Fitting an antibody to a ferredoxin domain

How does an antibody grip a patch where greasy side chains lie among charges and exposed backbone? Hydrophobic groups favor burial, while polar groups need partners to replace the water they lose. This is the problem posed by the helices and loops of our site on a (2Fe-2S) ferredoxin domain-containing protein from a Candidatus Woesearchaeota archaeon.

Target sequence: MQQISTKPLKHILVCTNERPHGKECCSNVQGYEIFRELKDWVKANGLASSVWVTRTGCLGFCNNVGATVVIYPGQLWLREVKKDEIEKIKSLVLESVKQTL

Starting antibody Fv: VH: EVQLQQSGAELVKPGASVKLSCTSSGFTSTDYIIQWVKQRPEEGLEWIGRIDSYNGIIKYDPKFQGKATITVDTSSNTAYLQLNSLTSEDTALYYCTRTDYYSLLRMKYWGQGTLVTVSA VL: DIQMTQSPASLSASVGETVTITCRASGNIRDFLSWFQQKQGKSPQLLVYSASNLEDGVPSRFSGSGSGTQYSLKINSLQPEDFGTYYCQHMYDGTSTFGGGTKLEIK

A model of the two together, with the target as the first chain:
Amino acid sequence: MQQISTKPLKHILVCTNERPHGKECCSNVQGYEIFRELKDWVKANGLASSVWVTRTGCLGFCNNVGATVVIYPGQLWLREVKKDEIEKIKSLVLESVKQTL
Amino acid sequence: EVQLQQSGAELVKPGASVKLSCTSSGFTSTDYIIQWVKQRPEEGLEWIGRIDSYNGIIKYDPKFQGKATITVDTSSNTAYLQLNSLTSEDTALYYCTRTDYYSLLRMKYWGQGTLVTVSA
Amino acid sequence: DIQMTQSPASLSASVGETVTITCRASGNIRDFLSWFQQKQGKSPQLLVYSASNLEDGVPSRFSGSGSGTQYSLKINSLQPEDFGTYYCQHMYDGTSTFGGGTKLEIK
Repeated sequence: MQQISTKPLKHILVCTNERPHGKECCSNVQGYEIFRELKDWVKANGLASSVWVTRTGCLGFCNNVGATVVIYPGQLWLREVKKDEIEKIKSLVLESVKQTL
Repeated sequence: EVQLQQSGAELVKPGASVKLSCTSSGFTSTDYIIQWVKQRPEEGLEWIGRIDSYNGIIKYDPKFQGKATITVDTSSNTAYLQLNSLTSEDTALYYCTRTDYYSLLRMKYWGQGTLVTVSA
Repeated sequence: DIQMTQSPASLSASVGETVTITCRASGNIRDFLSWFQQKQGKSPQLLVYSASNLEDGVPSRFSGSGSGTQYSLKINSLQPEDFGTYYCQHMYDGTSTFGGGTKLEIK
């Protein structure tokens, strides 16, 4: 195996886990929509090489209130993330990019 | 309609100082970066430095440390470039350019340039 | 500390040809690289940002590519309005540097 030398400045993991029969999962609380909006925003702003947005299975905190999002580096674990809170996540990303400039 | 308007041409003597301005209008964002670029006659572009309007952090190319001072007045959305101890090597066209909150790598907006001529 | 080497310094080409301009950085710049066109007597105009993102209103015959330390601007089917000088610029790790420029002329 070989180590990848190029790493993102931020890696955003968004739970989009799906479960049958209405069980608590991040797909029931707009996890995919949050993932999609963040991914599209990153691409539209030319950040894709430095900010990676990845959809995941269960991150261990699925609930009926909001999605689970993890941001690396720094291991920022966010639960119950709602669609109207995406702007806070964008601001964290932009702060990171500013520090690199 | 967005615009970067730079101050007028300057004719100055060696050893003097000059202060150039760059005023933003029509923009909605208050978090932006202003960068200054030098272009000597028939030569390429040289990055001088930049200022972040929100946190006030300034960065310079080492070649311009001590030569240039960049400031911003956020109440008027005007950035300034001061050049000290002018010599003939400072004769150039000076541009400002702005990037906004949404894309800090997207240097879309440029001023018209200010010609500084240093002549004895 | 990151140096930019832009090549070629000048280039003659005919309308309809395809040309490629390159910039090489002395270290990894993470696609924090832009391409500009400057026509004589005018301000620089952004063509490509973040290595490969085409700026709005720029014709699709322009494209940027590359990663890490090596980046290219490609112009397909050269048009009369494409003549001028081209610059790359990086904005990585605290400072910024422009490439030396490429003067593109009609031949």

All structures and binding effects here are model predictions, and experiments might disagree. Numbering runs sequentially along each chain. Each variant is compared with the parent, the best design so far.

What happens with heavy-chain S103N + light-chain Y92T? Result: the pair is predicted to impair binding. In the parent, S103 in CDR-H3 only grazes target N45, while Y92 in CDR-L3 rests against target T100. The edits enlarge the first side chain and remove the second's ring, but the variant's position is too uncertain to tell which matters.

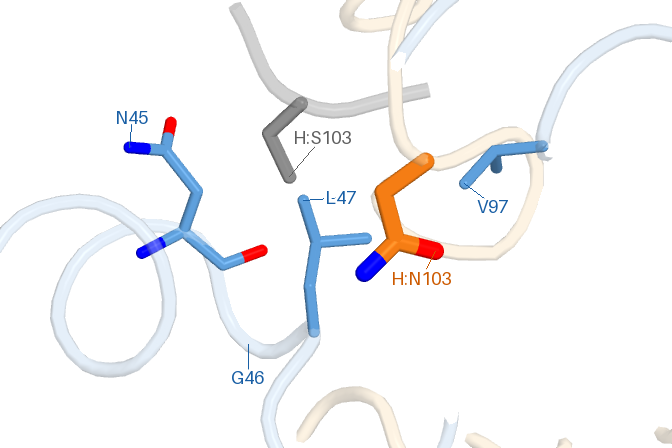
Heavy-chain S103N, overlaid on the parent's pose near target N45, G46, L47 and V97, with the old side chain gray, the new orange and the target blue. Each close-up shows one of several predicted models, with close polar atoms joined by dashes; the text follows the consensus of the predictions, so the two can differ.

How does heavy-chain S103D fare alone? Result: it is predicted to destabilize the complex, and no reliable pose emerges. Serine's faint contact with target N45 explains little. Since asparagine and aspartate are both larger, this position may simply be short of room.

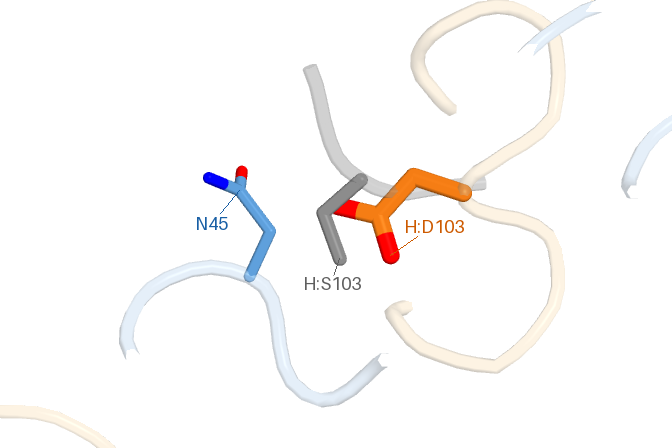
Heavy-chain S103D near target N45, overlaid on the parent's pose.

What about heavy-chain Y101N + light-chain S50E? Result: this variant is less likely to bind, by the model. Y101 in CDR-H3 lies against target L94, and S50 in CDR-L2 nestles against target G46 and hydrogen-bonds to its backbone. The new contacts cannot be trusted, but asparagine offers a leucine little hydrophobic surface, and glutamate may be too long for serine's place.

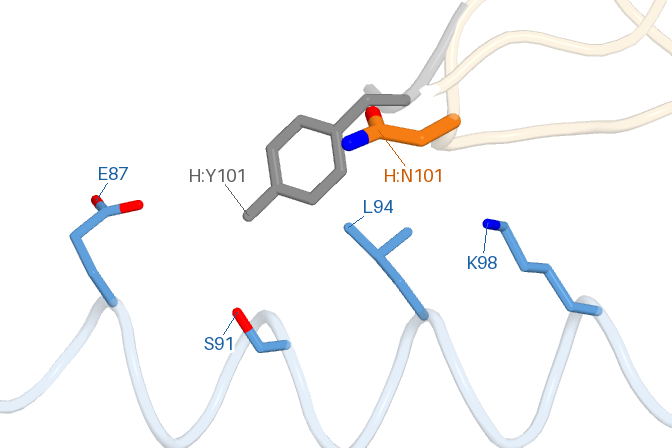
Heavy-chain Y101N, overlaid on the parent's pose beside target E87, S91, L94 and K98.

Where does heavy-chain Y102H + light-chain R30L leave the design? Result: it is inferior by the score. Y102 in CDR-H3 merely brushes target N45 and L94. R30 in CDR-L1 hydrogen-bonds to the backbone of target K7, leans on L9, and bonds to S49 through its own backbone. Leucine cannot make a side-chain hydrogen bond, a plausible cost, though the variant cannot be placed with confidence.

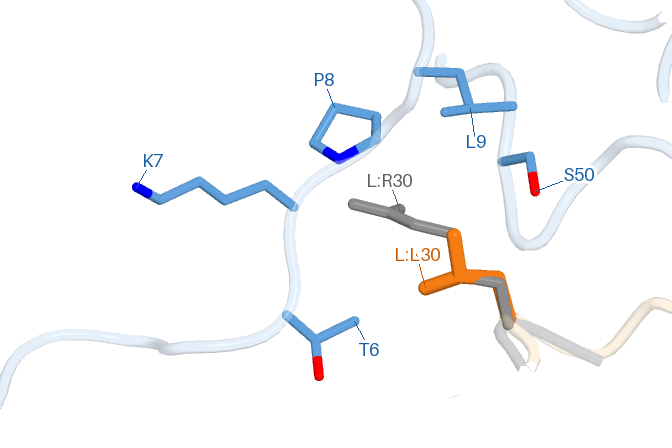
Light-chain R30L, overlaid on the parent's pose near target K7, P8, L9 and S50.

What follows from light-chain R30G + D93N? Result: the combination is predicted to be deleterious, and its pose is unresolved. Glycine removes the side chain that reaches target K7 and L9. D93 in CDR-L3 bonds to target T100 backbone to backbone, which asparagine could also do, so suspicion leans toward R30G without proof.

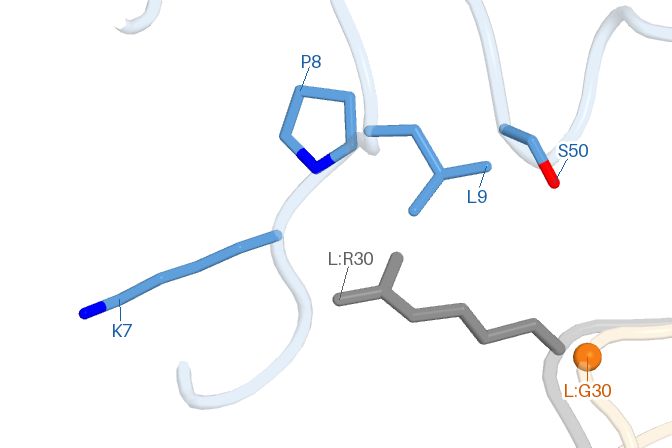
Light-chain R30G with target K7, P8, L9 and S50.

How does heavy-chain D31E + light-chain Y92P compare? Result: the model expects it to impair binding. D31 in CDR-H1 forms a salt bridge with target K98, and glutamate keeps the charge but shifts its reach. Proline removes the ring against target T100 and constrains the loop. With no dependable pose, either edit could be responsible.

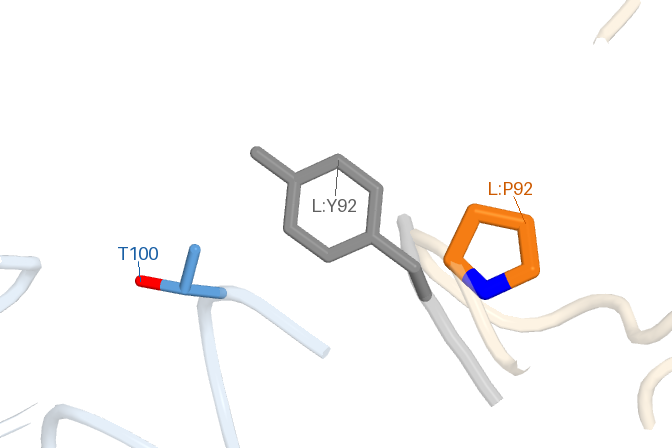
Light-chain Y92P beside target T100.

What does heavy-chain Y101F do? Result: it is predicted to stabilize the complex, and becomes the parent. Tyrosine packed against target L94, whereas phenylalanine lies along S91, L94, E95 and K98. Heavy-chain I33 and D52 also gain packing against target K98, and heavy-chain L104 against L94. Losing the hydroxyl probably lets the ring settle closer to the helix, where even charged residues offer hydrocarbon stems.

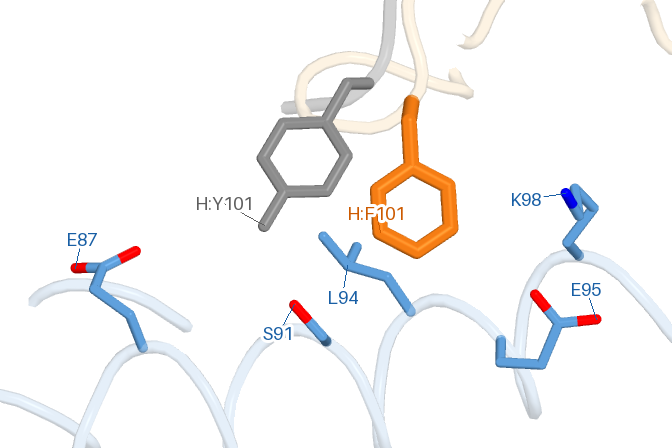
Heavy-chain Y101F among target E87, S91, L94, E95 and K98.

What comes of heavy-chain D52E + light-chain R30T? Result: the variant is far less likely to bind, by the model, and has no settled pose. D52 in CDR-H2 both touches target K98 and forms a salt bridge with it, so a longer acid may fit poorly. Threonine, meanwhile, lacks arginine's reach toward target K7. The two effects cannot be separated.

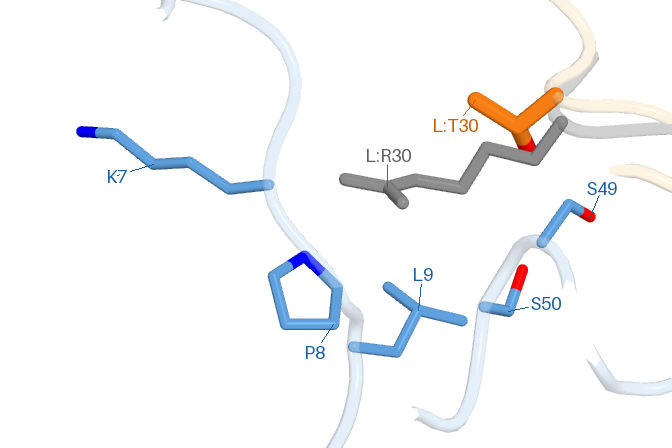
Light-chain R30T, overlaid on the parent's pose near target K7, P8, L9, S49 and S50.

And heavy-chain L104S + light-chain N53L? Result: these edits are predicted to destabilize the complex greatly. L104 in CDR-H3 covers target L94, K98 and L101, while N53 in CDR-L2 hydrogen-bonds to the backbone of target K43. The new arrangement is uncertain, but the pair puts a polar group on a greasy patch and a greasy group beside polar backbone, and either could hurt.

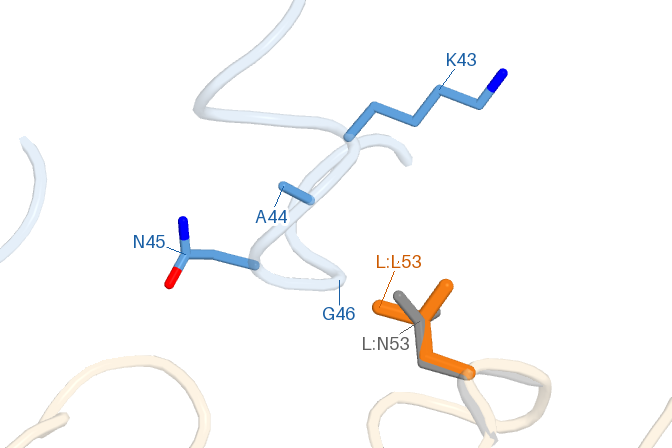
Light-chain N53L, overlaid on the parent's pose near target K43, A44, N45 and G46.

What is the effect of heavy-chain D52Y? Result: it is predicted to be strongly deleterious. A bulky, neutral ring replaces a salt-bridge partner of target K98, and the model finds no convincing placement. Taken with the D52E variant, this suggests that aspartate's short length may matter along with its charge.

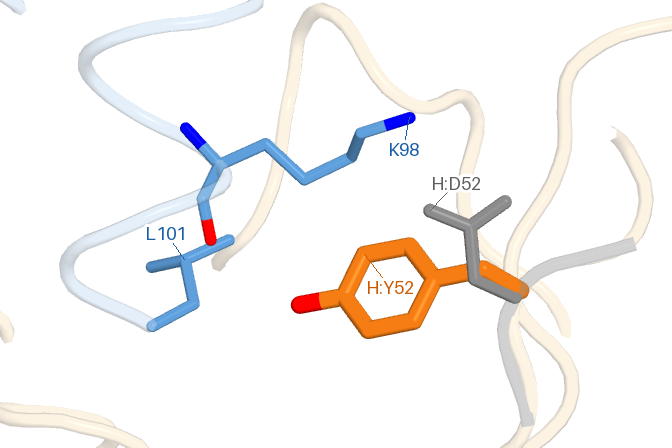
Heavy-chain D52Y, overlaid on the parent's pose beside target K98 and L101.

How does heavy-chain F101D + light-chain F32M turn out? Result: it is far inferior by the score. F101 lines the target helix, and F32 in CDR-L1 contacts target L9 and L101. Aspartate would bring negative charge near target L94 and E95, while methionine trades a rigid ring for a flexible chain. Both are possible costs, with no firm pose to decide between them.

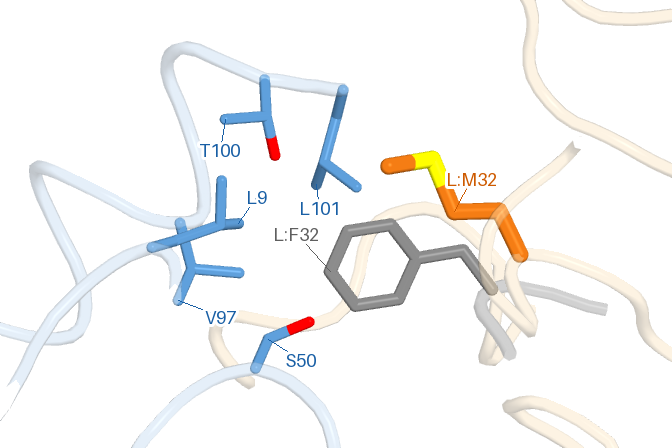
Light-chain F32M, overlaid on the parent's pose among target L9, S50, V97, T100 and L101.

What happens with heavy-chain T99Q + Y102K? Result: the pair is predicted to improve binding, and both edits are carried forward. In CDR-H3, T99 had no steady target contact, and Q99 just grazes target L101. In the parent, Y102 hydrogen-bonded to target S91 and packed against L94, whereas K102 only skims N45, E87 and L94. These contacts do not explain the gain. Heavy-chain L104 and light-chain F32 now both reach target V97, so the benefit may be indirect, and neither edit can claim it alone.

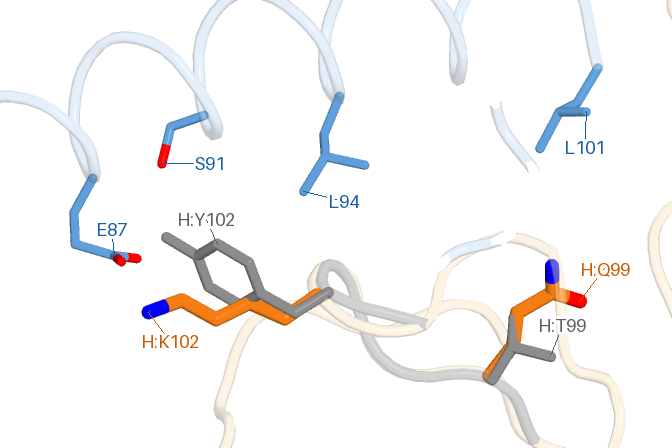
Heavy-chain T99Q + Y102K with target E87, S91, L94 and L101.

What about heavy-chain D31W? Result: it is predicted to impair binding severely, leaving the pose in doubt. Tryptophan cannot keep the salt bridge to target K98 and adds considerable bulk. As with the earlier D31E variant, a short acid seems the better fit.

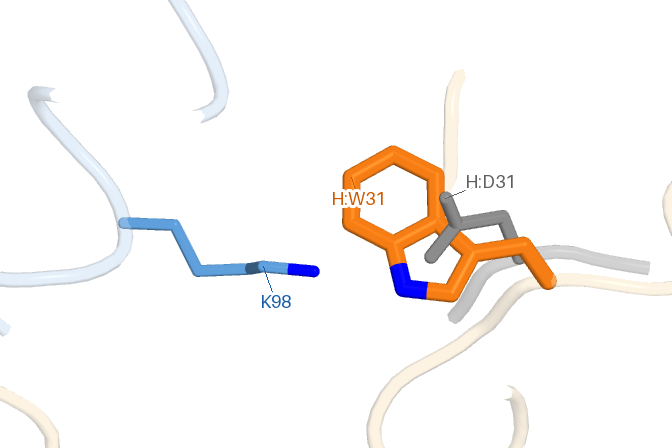
Heavy-chain D31W beside target K98, overlaid on the parent's pose.

How does light-chain R30D + M91L fare? Result: by the model, it is much less likely to bind. M91 in CDR-L3 makes only glancing contact with target T100 and L101 in this parent. Aspartate at position 30 reverses the charge and cannot donate arginine's hydrogen bond to the backbone of target K7. That is a plausible cause, though the pose is unreliable and M91L may contribute.

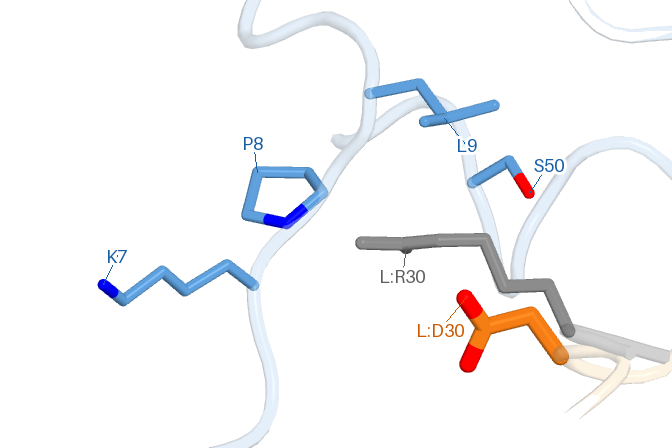
Light-chain R30D, overlaid on the parent's pose near target K7, P8, L9 and S50.

What does light-chain Y49F do? Result: it is predicted to be beneficial, and is kept. This framework tyrosine hydrogen-bonded to the backbone of target A44, while phenylalanine packs against N45 instead. A hydroxyl must shed water to make such a bond, so the exchange may cost little while freeing the ring to fit better.

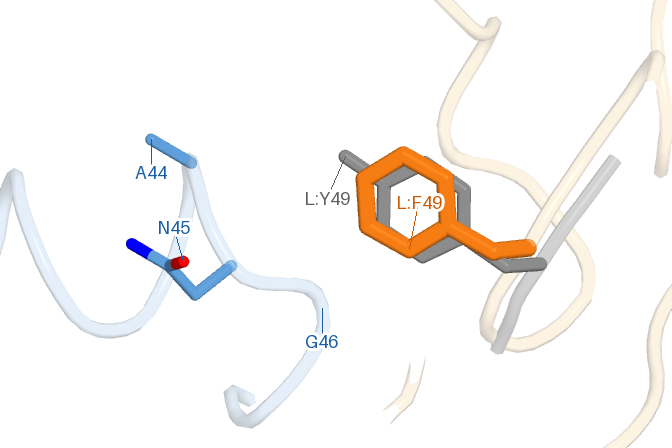
Light-chain Y49F beside target A44, N45 and G46.

The best design carries heavy-chain T99Q + Y101F + Y102K and light-chain Y49F. It is far superior to the start by the score, with a moderately confident predicted interface.

Final antibody Fv: VH: EVQLQQSGAELVKPGASVKLSCTSSGFTSTDYIIQWVKQRPEEGLEWIGRIDSYNGIIKYDPKFQGKATITVDTSSNTAYLQLNSLTSEDTALYYCTRQDFKSLLRMKYWGQGTLVTVSA VL: DIQMTQSPASLSASVGETVTITCRASGNIRDFLSWFQQKQGKSPQLLVFSASNLEDGVPSRFSGSGSGTQYSLKINSLQPEDFGTYYCQHMYDGTSTFGGGTKLEIK

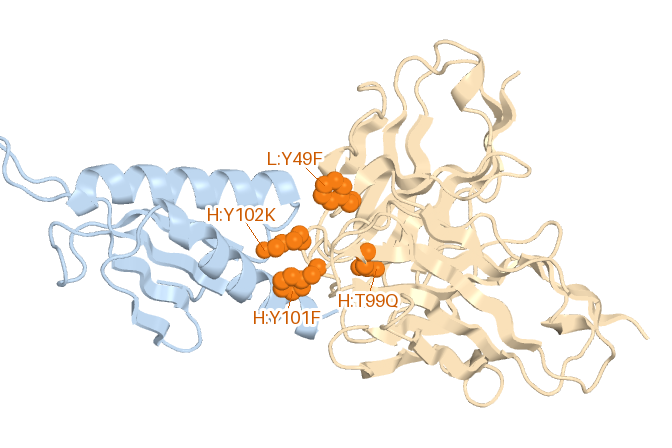
The final complex, with the target pale blue, the antibody pale orange and the changed side chains as orange spheres.

What, then, does this target want? The predictions favor short acids at heavy-chain 31 and 52 for target K98, and hydrophobic cover over target L94, V97 and L101, shared among heavy-chain F101, L104 and L105 and light-chain F32 and M91. They prefer phenylalanine to tyrosine at heavy-chain 101 and light-chain 49, and accept glutamine and lysine together at heavy-chain 99 and 102.

The target's exposed backbone is met by hydrogen bonds: light-chain R30 to K7, N53 to K43 and S50 to G46, with heavy-chain R50 and the backbone of light-chain D93 and G94 holding T100 and L101. The predictions argue against bulky aromatics in place of the two acids and against aspartate at heavy-chain 103. More tentatively, since these edits came only in pairs, they discourage replacing light-chain R30 or making heavy-chain 101 and 104 polar.